The target is a DUF1508 domain-containing protein from Cyanophyceae, possibly a single domain of it.

Target, whose residues carry no prefix: MPDKIHLILHLGEKLDHLLIVMHRENQGWLFRLVDSEGKILQEQTGFKQAIAAEEQGKQWLSEYLYSL

Starting antibody Fv, with heavy (H:) and light (L:) chains each numbered sequentially: VH: EVQLQQSGAELVKPGASVKLSCTASGFTSEIRFMHWVKQRPEKGLEWIGRINLRNGKTKYDPKFQDKATITADTSSNTAYLQLSSLTSEDTAVYYCAGAVDFKLKYWGQGTTLTVSS VL: DIQMTQSPASLSASVGETVTITCRASGNIYSNLAWYQQKQGKSPQLLVYNAHYLEDGVPSRFSGSGSGTQYSLKINSLQPEDFGSYYCQHNGPSTVTFGGGTKLEIK

Predicted structure:
Amino acid sequence: MPDKIHLILHLGEKLDHLLIVMHRENQGWLFRLVDSEGKILQEQTGFKQAIAAEEQGKQWLSEYLYSL
Amino acid sequence: EVQLQQSGAELVKPGASVKLSCTASGFTSEIRFMHWVKQRPEKGLEWIGRINLRNGKTKYDPKFQDKATITADTSSNTAYLQLSSLTSEDTAVYYCAGAVDFKLKYWGQGTTLTVSS
Amino acid sequence: DIQMTQSPASLSASVGETVTITCRASGNIYSNLAWYQQKQGKSPQLLVYNAHYLEDGVPSRFSGSGSGTQYSLKINSLQPEDFGSYYCQHNGPSTVTFGGGTKLEIK
């Protein structure tokens, strides 16, 4: 089975951005930032724990929101 | 697609300041950050810093925090790099690079700065 | 801050050969790494992002790999237009760091 979604957070002023934290068999834990149109803005892989991916993803989303 | 056009070559004396420019054209809403990168002759690329084109916030490599000031004028789609207290170590080509998301996708042609007595 | 160590600093190779350039990070960068090509007298050009993905228009003879602290750019069957300098780059949330570069020269 390919991907396991662990967490989806709706973030941003209009709650229209997604932080997805998931596990992939050959990439470990990862986060994926997705915009309101479904475009992947950033992805980082190889985290040993879901919480580490989540924390890093929140930091990147914060940086992206200030660019809006 | 975006095009980045940089200002022309500069020859300046030590101790002076200089302000380099980078003007974006085309689909400019695609870029969110403008980065500045230094390349000394036959040396590698050094990141100077970036400016968020939406809110004007900047971030710098600590090496450049007291040397460089990055600003932008959104009405003209232009970012600026001001370098102060110039020395021979500032002689380099300076590139602007436009980030799409977090990738440095668009690069200007470079501006050669020569600091000479 | 994350430091990027790129090796080798220079490399000589012939057309048709396969070469590999490596980049080591001082800490885990979670595949948040890009590769750039800079031909003599030209601006850098993005080749690879997020360690593994080719930028549009980049020939498939280029490939990126790695994870954690160790990353590689592989160029299969070198062409004359591939000679130049190559840089890895980590894009941190606060700062950006380039590797020291690899000059790829024709033998």
């Amino acid at each position: 089975m390919p991907d396991k979604i662990h967490l989806i957070l709706h973030l941003g002023e209009k709650l229209d951005h997604l932080l997805i934290v998931m596990h992939r068999e050959n990439q470990g834990w990862l986060f994926r930032l997705v915009d309101s149109e479904g475009k992947i803005l950033q992805e980082q892989t190889g985290f040993k724990q879901a919480i580490a991916a989540e924390e890093q993803g929140k930091q990147w989303l914060s940086e992206y929101l200030y660019s809006l | 697609e975006v095009q980045l056009q940089q200002s022309g070559a500069e020859l300046v004396k030590p101790g002076a300041s200089v302000k380099l420019s980078c003007t974006a054209s085309g689909f400019t809403s695609e870029i969110r950050f403008m980065h500045w990168v230094k390349q000394r002759p036959e040396k590698g690329l050094e990141w100077i810093g970036r400016i968020n084109l939406r809110n004007g916030k900047t971030k710098y490599d600590p090496k450049f925090q007291d040397k460089a000031t990055i600003t932008a004028d959104t009405s003209s789609n232009t970012a600026y790099l001001q370098l102060s207290s110039l020395t021979s170590e500032d002689t380099a080509v300076y590139y602007c690079a436009g980030a799409v998301d977090f990738k440095l996708k668009y690069w200007g042609q470079g501006t050669t700065l020569t600091v000479s007595s | 801050d994350i430091q990027m160590t790129q090796s080798p600093a220079s490399l000589s190779a012939s057309v048709g050969e396969t070469v590999t350039i490596t980049c080591r990070a001082s800490g885990n960068i979670y595949s948040n790494l890009a590769w750039y090509q800079q031909k003599q007298g030209k601006s850098p050009q993005l080749l690879v992002y997020n360690a593994h993905y080719l930028e549009d228009g980049v020939p498939s003879r280029f490939s990126g790999s790695g994870s954690g602290t160790q990353y590689s750019l592989k160029i299969n069957s070198l062409q004359p237009e591939d000679f130049g300098s190559y840089y890895c780059q980590h894009n941190g949330p606060s700062t950006v760091t380039f590797g020291g570069g690899t000059k790829l020269e024709i033998k």

All structures and changes in binding described here come from computation, not experiment.

## Valine at L:30

What does L:Y30V do to a CDR-L1 tyrosine that lies along target strand residues Q44 to F47 and forms a backbone-to-backbone hydrogen bond with T45?

The mutant scores below the starting design, which remains the current lead. No reliable binding pose emerges. Valine retains the backbone groups, so the likely loss is the broad ring covering the strand.

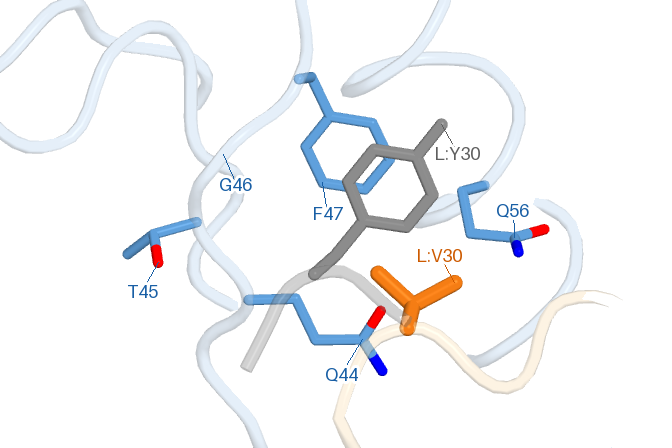
L:Y30V beside target Q44 to F47 and Q56, with the old side chain gray, the new one orange and target residues blue. Each close-up shows one of several predicted models, with close polar atoms joined by dashes; the text follows the consensus of the predictions, so the two can differ.

## Leucine at H:33

H:F33, in CDR-H1, rests against S67 on the target's helix. How does H:F33L fare?

It is predicted to be damaging, and the complex becomes uncertain. Leucine is also hydrophobic, so the flat ring's shape may matter, either against S67 or in supporting neighboring loops.

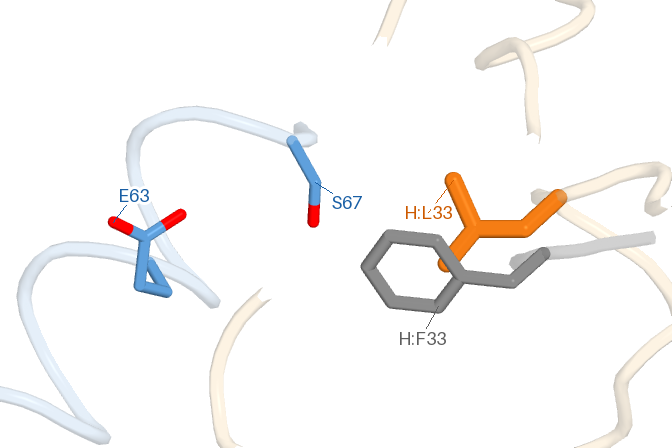
H:F33L near target E63 and S67.

## Changes at L:32 and L:53

What happens when L:N32Y replaces a CDR-L1 contact with Q44, and L:Y53N replaces a CDR-L2 tyrosine that only grazes E43?

The pair scores below the current lead, without a dependable pose. Added bulk could crowd Q44, or the lost ring could matter, but the effects cannot be separated.

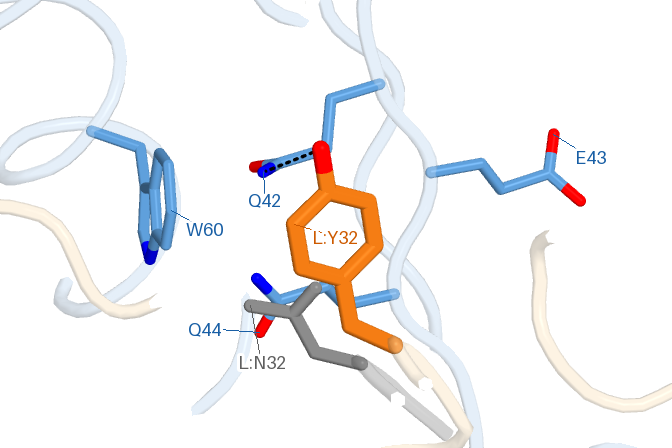
L:N32Y with target Q42, E43, Q44 and W60.

## Isoleucine at L:30

Can isoleucine, in L:Y30I, stand in for the tyrosine spanning Q44 to F47?

This mutation is predicted to be damaging too, and the model cannot place the antibody with confidence. Like valine, isoleucine branches near the backbone and probably lacks the reach and flat face to cover the strand.

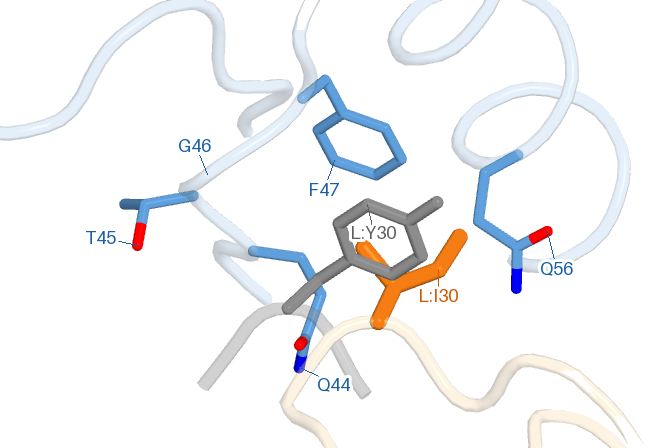
L:Y30I alongside target Q44 to F47 and Q56.

## Aromatic residues and a glutamine

H:R54 in CDR-H2 touches S67, L:N32 touches Q44, and L:P93 in CDR-L3 meets helix residues Q59 and W60. What comes of combining H:R54F, L:N32Q and L:P93Y?

The mutant scores below the current lead, and its placement is unresolved. The new rings may be hard to accommodate along the helix, though no individual mutation can be blamed.

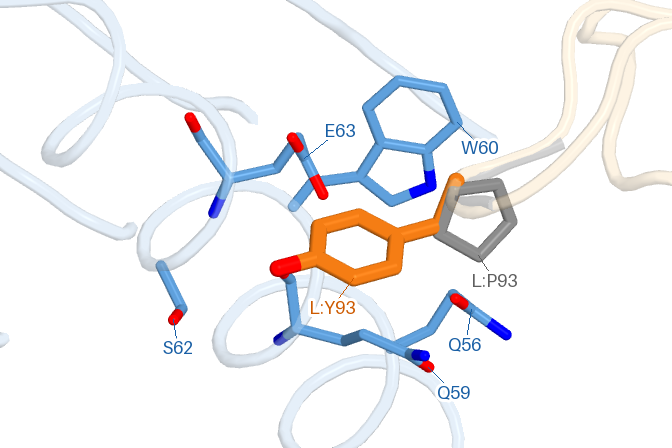
L:P93Y, overlaid on the earlier pose, near target Q56, Q59, W60, S62 and E63.

## Leucine at H:102, aspartate at L:30

H:F102, in CDR-H3, nestles against strand residue Q42 and helix residues W60 and Y64, while L:Y30 covers Q44 to F47. What if H:F102L and L:Y30D come together?

The combination is predicted to be damaging, with no trustworthy pose. Each mutation removes a ring with broad contacts, so either could be responsible.

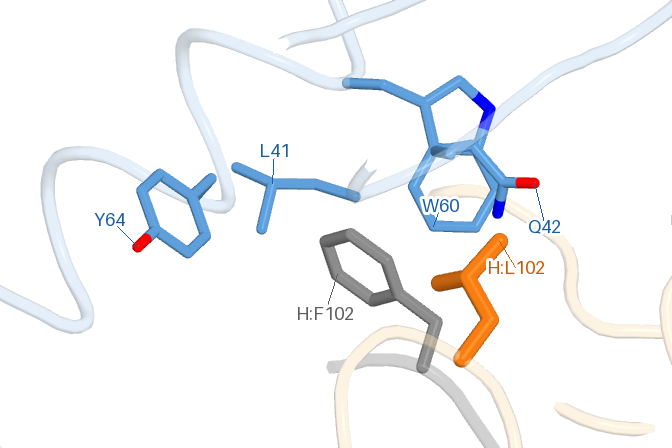
H:F102L, superimposed on the earlier pose, among target L41, Q42, W60 and Y64.

## Changes in CDR-H3 and CDR-L1

How do H:F102G, L:N28T and L:N32F fare together, given that the original residues respectively contact Q42, W60 and Y64, brush G46, and meet Q44?

They score below the current lead and leave the binding arrangement in doubt. Glycine would vacate the space beside W60 and Y64, a plausible cost, but the light-chain mutations may contribute.

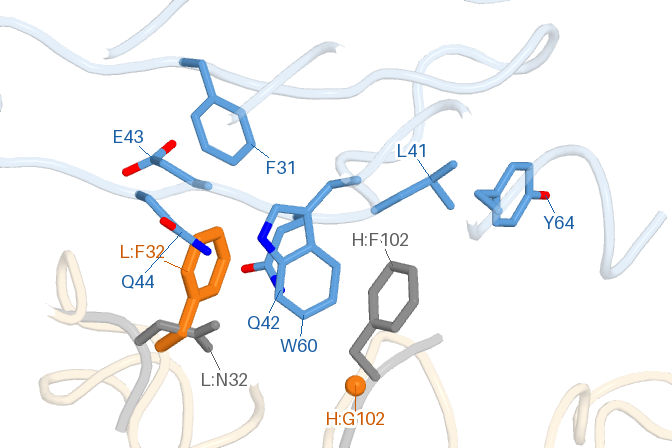
L:N32F and H:F102G, placed on the earlier pose, with target F31, L41 to Q44, W60 and Y64.

## Arginine at H:57

H:K57, in CDR-H2, makes only glancing contact with helix residue Y66. What is the effect of H:K57R, which keeps the positive charge?

The swap is predicted to be damaging, and no convincing pose is found. So faint an original contact does not explain the result.

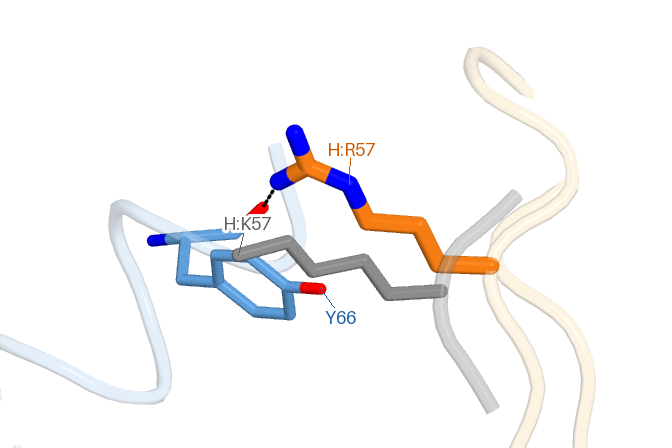
H:K57R next to target Y66.

## Tyrosine at H:102

What does H:F102Y do by adding a hydroxyl to the ring that sits against Q42, W60 and Y64?

The mutant scores below the current lead, with an uncertain complex. The site may be too snug for the hydroxyl, or may bury it without a hydrogen-bond partner.

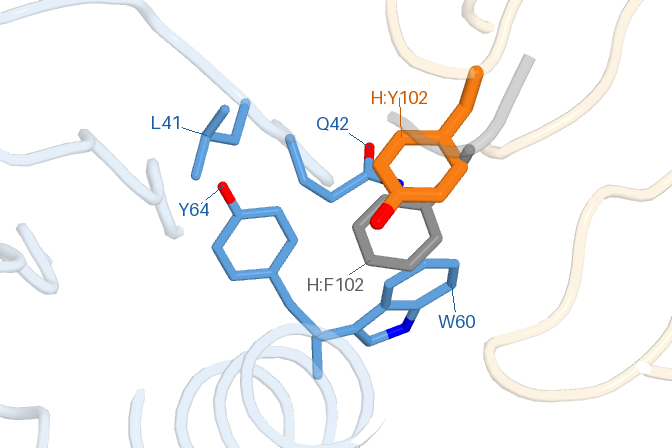
H:F102Y amid target L41, Q42, W60 and Y64.

## Changes at H:32, H:102 and L:53

H:R32, in CDR-H1, hydrogen-bonds to Y64 and leans on Y64 and S67; H:F102 meets Q42, W60 and Y64; L:Y53 skims E43. What follows from H:R32T, H:F102W and L:Y53L?

This set is predicted to be damaging and yields no dependable pose. Threonine may be too short to reach Y64 and tryptophan too large for its site, but neither is tested alone.

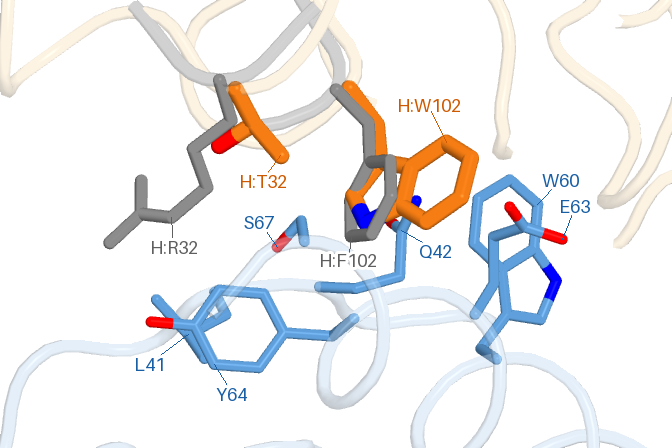
H:F102W and H:R32T, overlaid on the earlier pose, with target L41, Q42, W60, E63, Y64 and S67.

## Leucine at H:101, lysine at L:30

H:D101, in CDR-H3, forms a salt bridge with target loop residue K39 and touches L41. What happens when H:D101L joins L:Y30K, which replaces the ring along Q44 to F47?

The mutant scores below the current lead, and its pose is unreliable. Leucine cannot pair with K39's charge and lysine offers no flat face to the strand; either loss could matter.

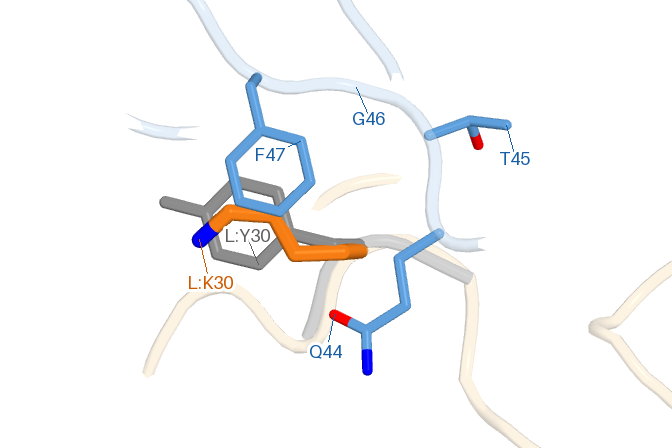
L:Y30K beside target Q44 to F47.

## Phenylalanine at L:50

L:N50, in CDR-L2, hardly reaches Q42 and E43. What does L:N50F bring?

It is predicted to be advantageous, and the mutant becomes the current lead. The ring settles against L41 and Q42, and L:Y53 presses on E43, although H:R32 and H:F33 lose their packing against S67. A larger hydrophobic side chain probably covers strand surface that asparagine left open.

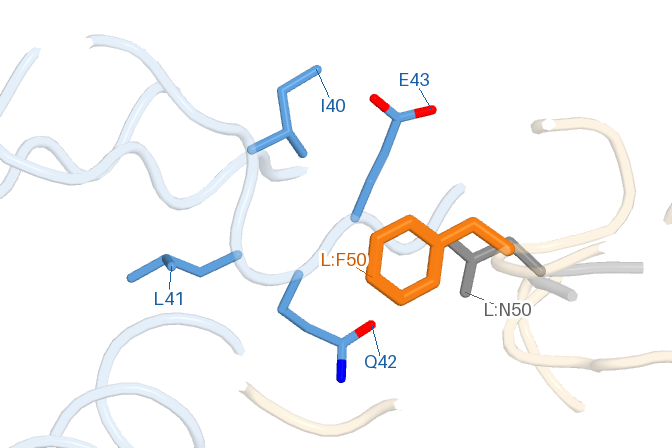
L:N50F with target I40 to E43.

## Isoleucine at L:53

In the current lead, L:Y53 lies against I40 and E43 and hydrogen-bonds to E43. How does L:Y53I compare?

It scores below that lead and is not kept. The model no longer settles on a pose. Isoleucine has neither the ring nor the hydroxyl, so it likely sacrifices both packing and the hydrogen bond.

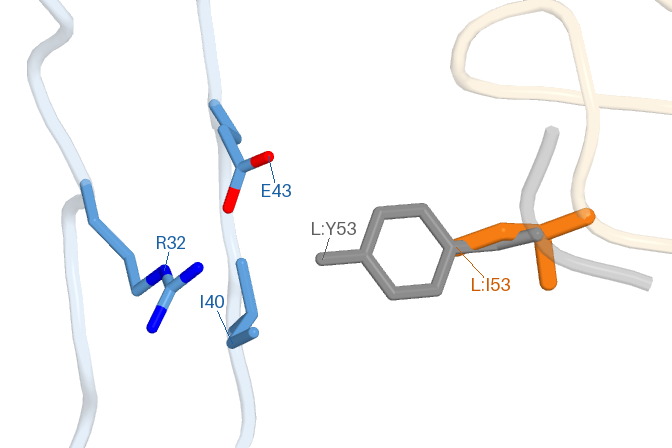
L:Y53I near target R32, I40 and E43.

## Leucine at H:52, alanine at L:50

H:N52, in CDR-H2, originally bonded to the Y66 backbone but now just brushes E63, while L:F50 covers L41 and Q42. What results from H:N52L with L:F50A?

The pair scores far above the current lead and takes its place. H:L52 fits against Y66 and S67, H:R32 and H:F33 regain S67, and H:R54 hydrogen-bonds to the Y66 backbone. L:A50 only grazes E43. Better seating at the helix end plausibly outweighs the lost strand contact, though neither mutation is isolated.

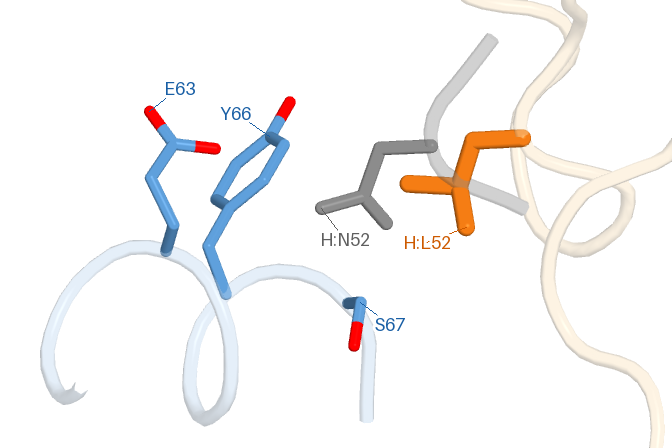
H:N52L against target E63, Y66 and S67.

## Leucine at L:93

L:P93 now makes only light contact with W60. What does L:P93L change?

This mutant scores above the current lead and is carried forward. Leucine lies against Q59, W60 and E63, probably filling space along the helix that proline cannot reach. Tyrosine was tried here only alongside other mutations, so the size limit is unclear.

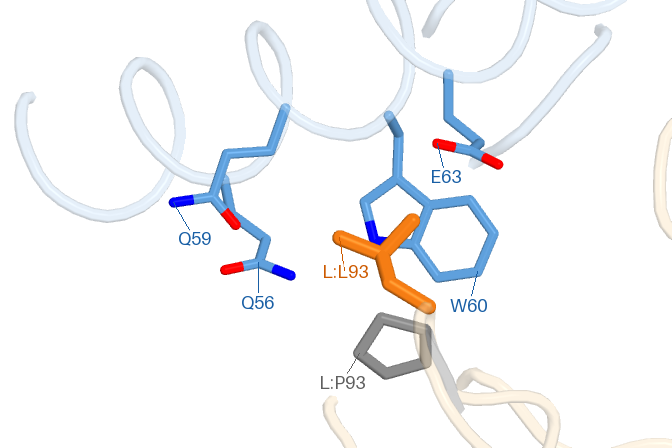
L:P93L beside target Q56, Q59, W60 and E63.

## Changes in CDR-L2 and CDR-L3

L:A50 skims E43, while L:N91 and L:G92 in CDR-L3 scarcely meet W60. How do L:A50F, L:N91S and L:G92D fare together?

They are predicted to be advantageous, and all enter the current lead. The restored ring spans I40 to E43, and L:Y30 picks up contact with Q44; L:S91 and L:D92 remain marginal to W60. The ring is the likeliest contributor, as L:N50F suggests, but this mutant does not separate the effects.

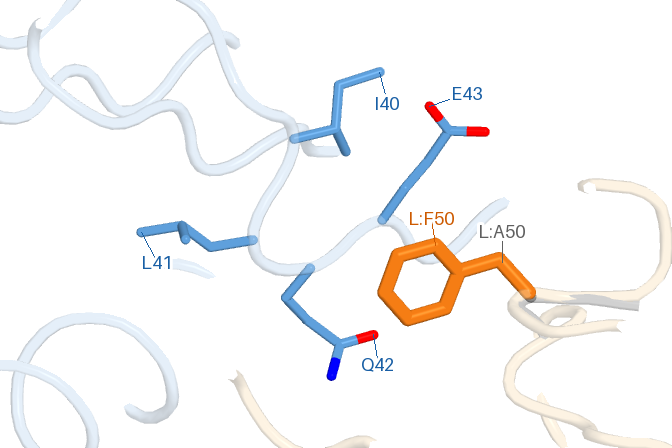
L:A50F along target I40 to E43.

## Serine at H:54, isoleucine at H:102

H:R54 now hydrogen-bonds to the backbones of Y66 and L68, and H:F102 rests on W60, E63 and Y64. What happens with H:R54S and H:F102I?

The mutant scores far below the current lead, which stands. The pose shifts: H:S54 has no lasting target contact, and H:I102 only brushes Q42 and W60. H:R32 loses S67 and L68, and H:F33 loses S67. New contacts, from H:L52 to L68, L:S31 to T45 and a backbone hydrogen bond between H:V100 and Y64, apparently fail to compensate. Shortening the arginine and removing the ring probably loosen the hold on the helix, in unknown shares.

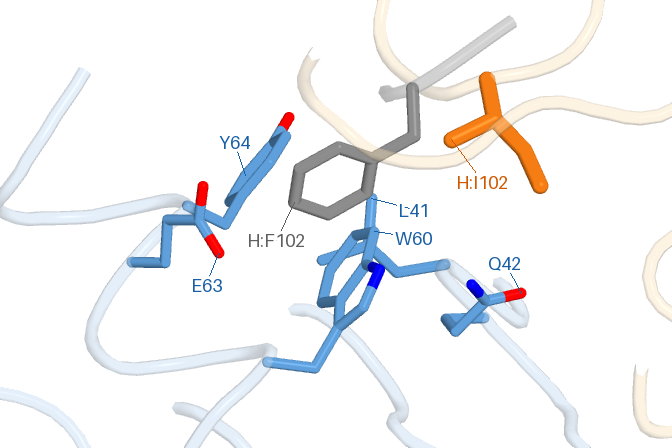
H:F102I among target L41, Q42, W60, E63 and Y64.

## What the target wants

The best design carries H:N52L, L:N50F, L:N91S, L:G92D and L:P93L. It scores far above the start, and its interface is modelled with confidence.

Its sequence is: VH: EVQLQQSGAELVKPGASVKLSCTASGFTSEIRFMHWVKQRPEKGLEWIGRILLRNGKTKYDPKFQDKATITADTSSNTAYLQLSSLTSEDTAVYYCAGAVDFKLKYWGQGTTLTVSS VL: DIQMTQSPASLSASVGETVTITCRASGNIYSNLAWYQQKQGKSPQLLVYFAHYLEDGVPSRFSGSGSGTQYSLKINSLQPEDFGSYYCQHSDLSTVTFGGGTKLEIK

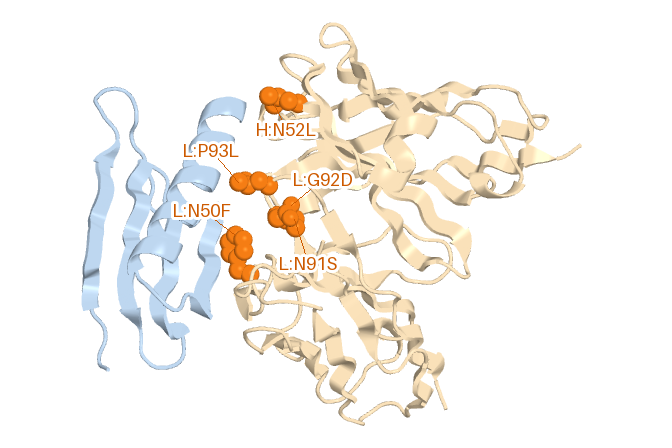
The whole final complex, with the target pale blue, the antibody pale orange and side chains that differ from the start as orange spheres.

Along the target's strand, the predictions favor aromatic side chains: L:Y30 over Q44 to F47, L:F50 over I40 to E43, and L:Y53 against I40 and E43, with a hydrogen bond to the latter. L:S31 bonds to T45, and L:N32 meets Q44.

On the helix, they favor phenylalanine at H:102 against W60, E63 and Y64 and at H:33 against S67. Leucine suits L:93, beside Q59, W60 and E63, and apparently H:52, beside Y66 and S67.

Polar and charged residues complete the modelled interface, though most were never varied alone. H:D101 pairs with K39 and H:R50 with E63. H:R54 bonds to the backbone at the helix end, H:N55 and H:K57 engage Y66, and H:R32 rests on S67 and L68.

The predictions argue against trading the rings at L:30, L:53 or H:33 for branched aliphatic side chains, and even against the conservative H:F102Y and H:K57R. They favor preserving established aromatic contacts while adding hydrophobic surface where a small residue falls short of the target, as at L:50 and L:93.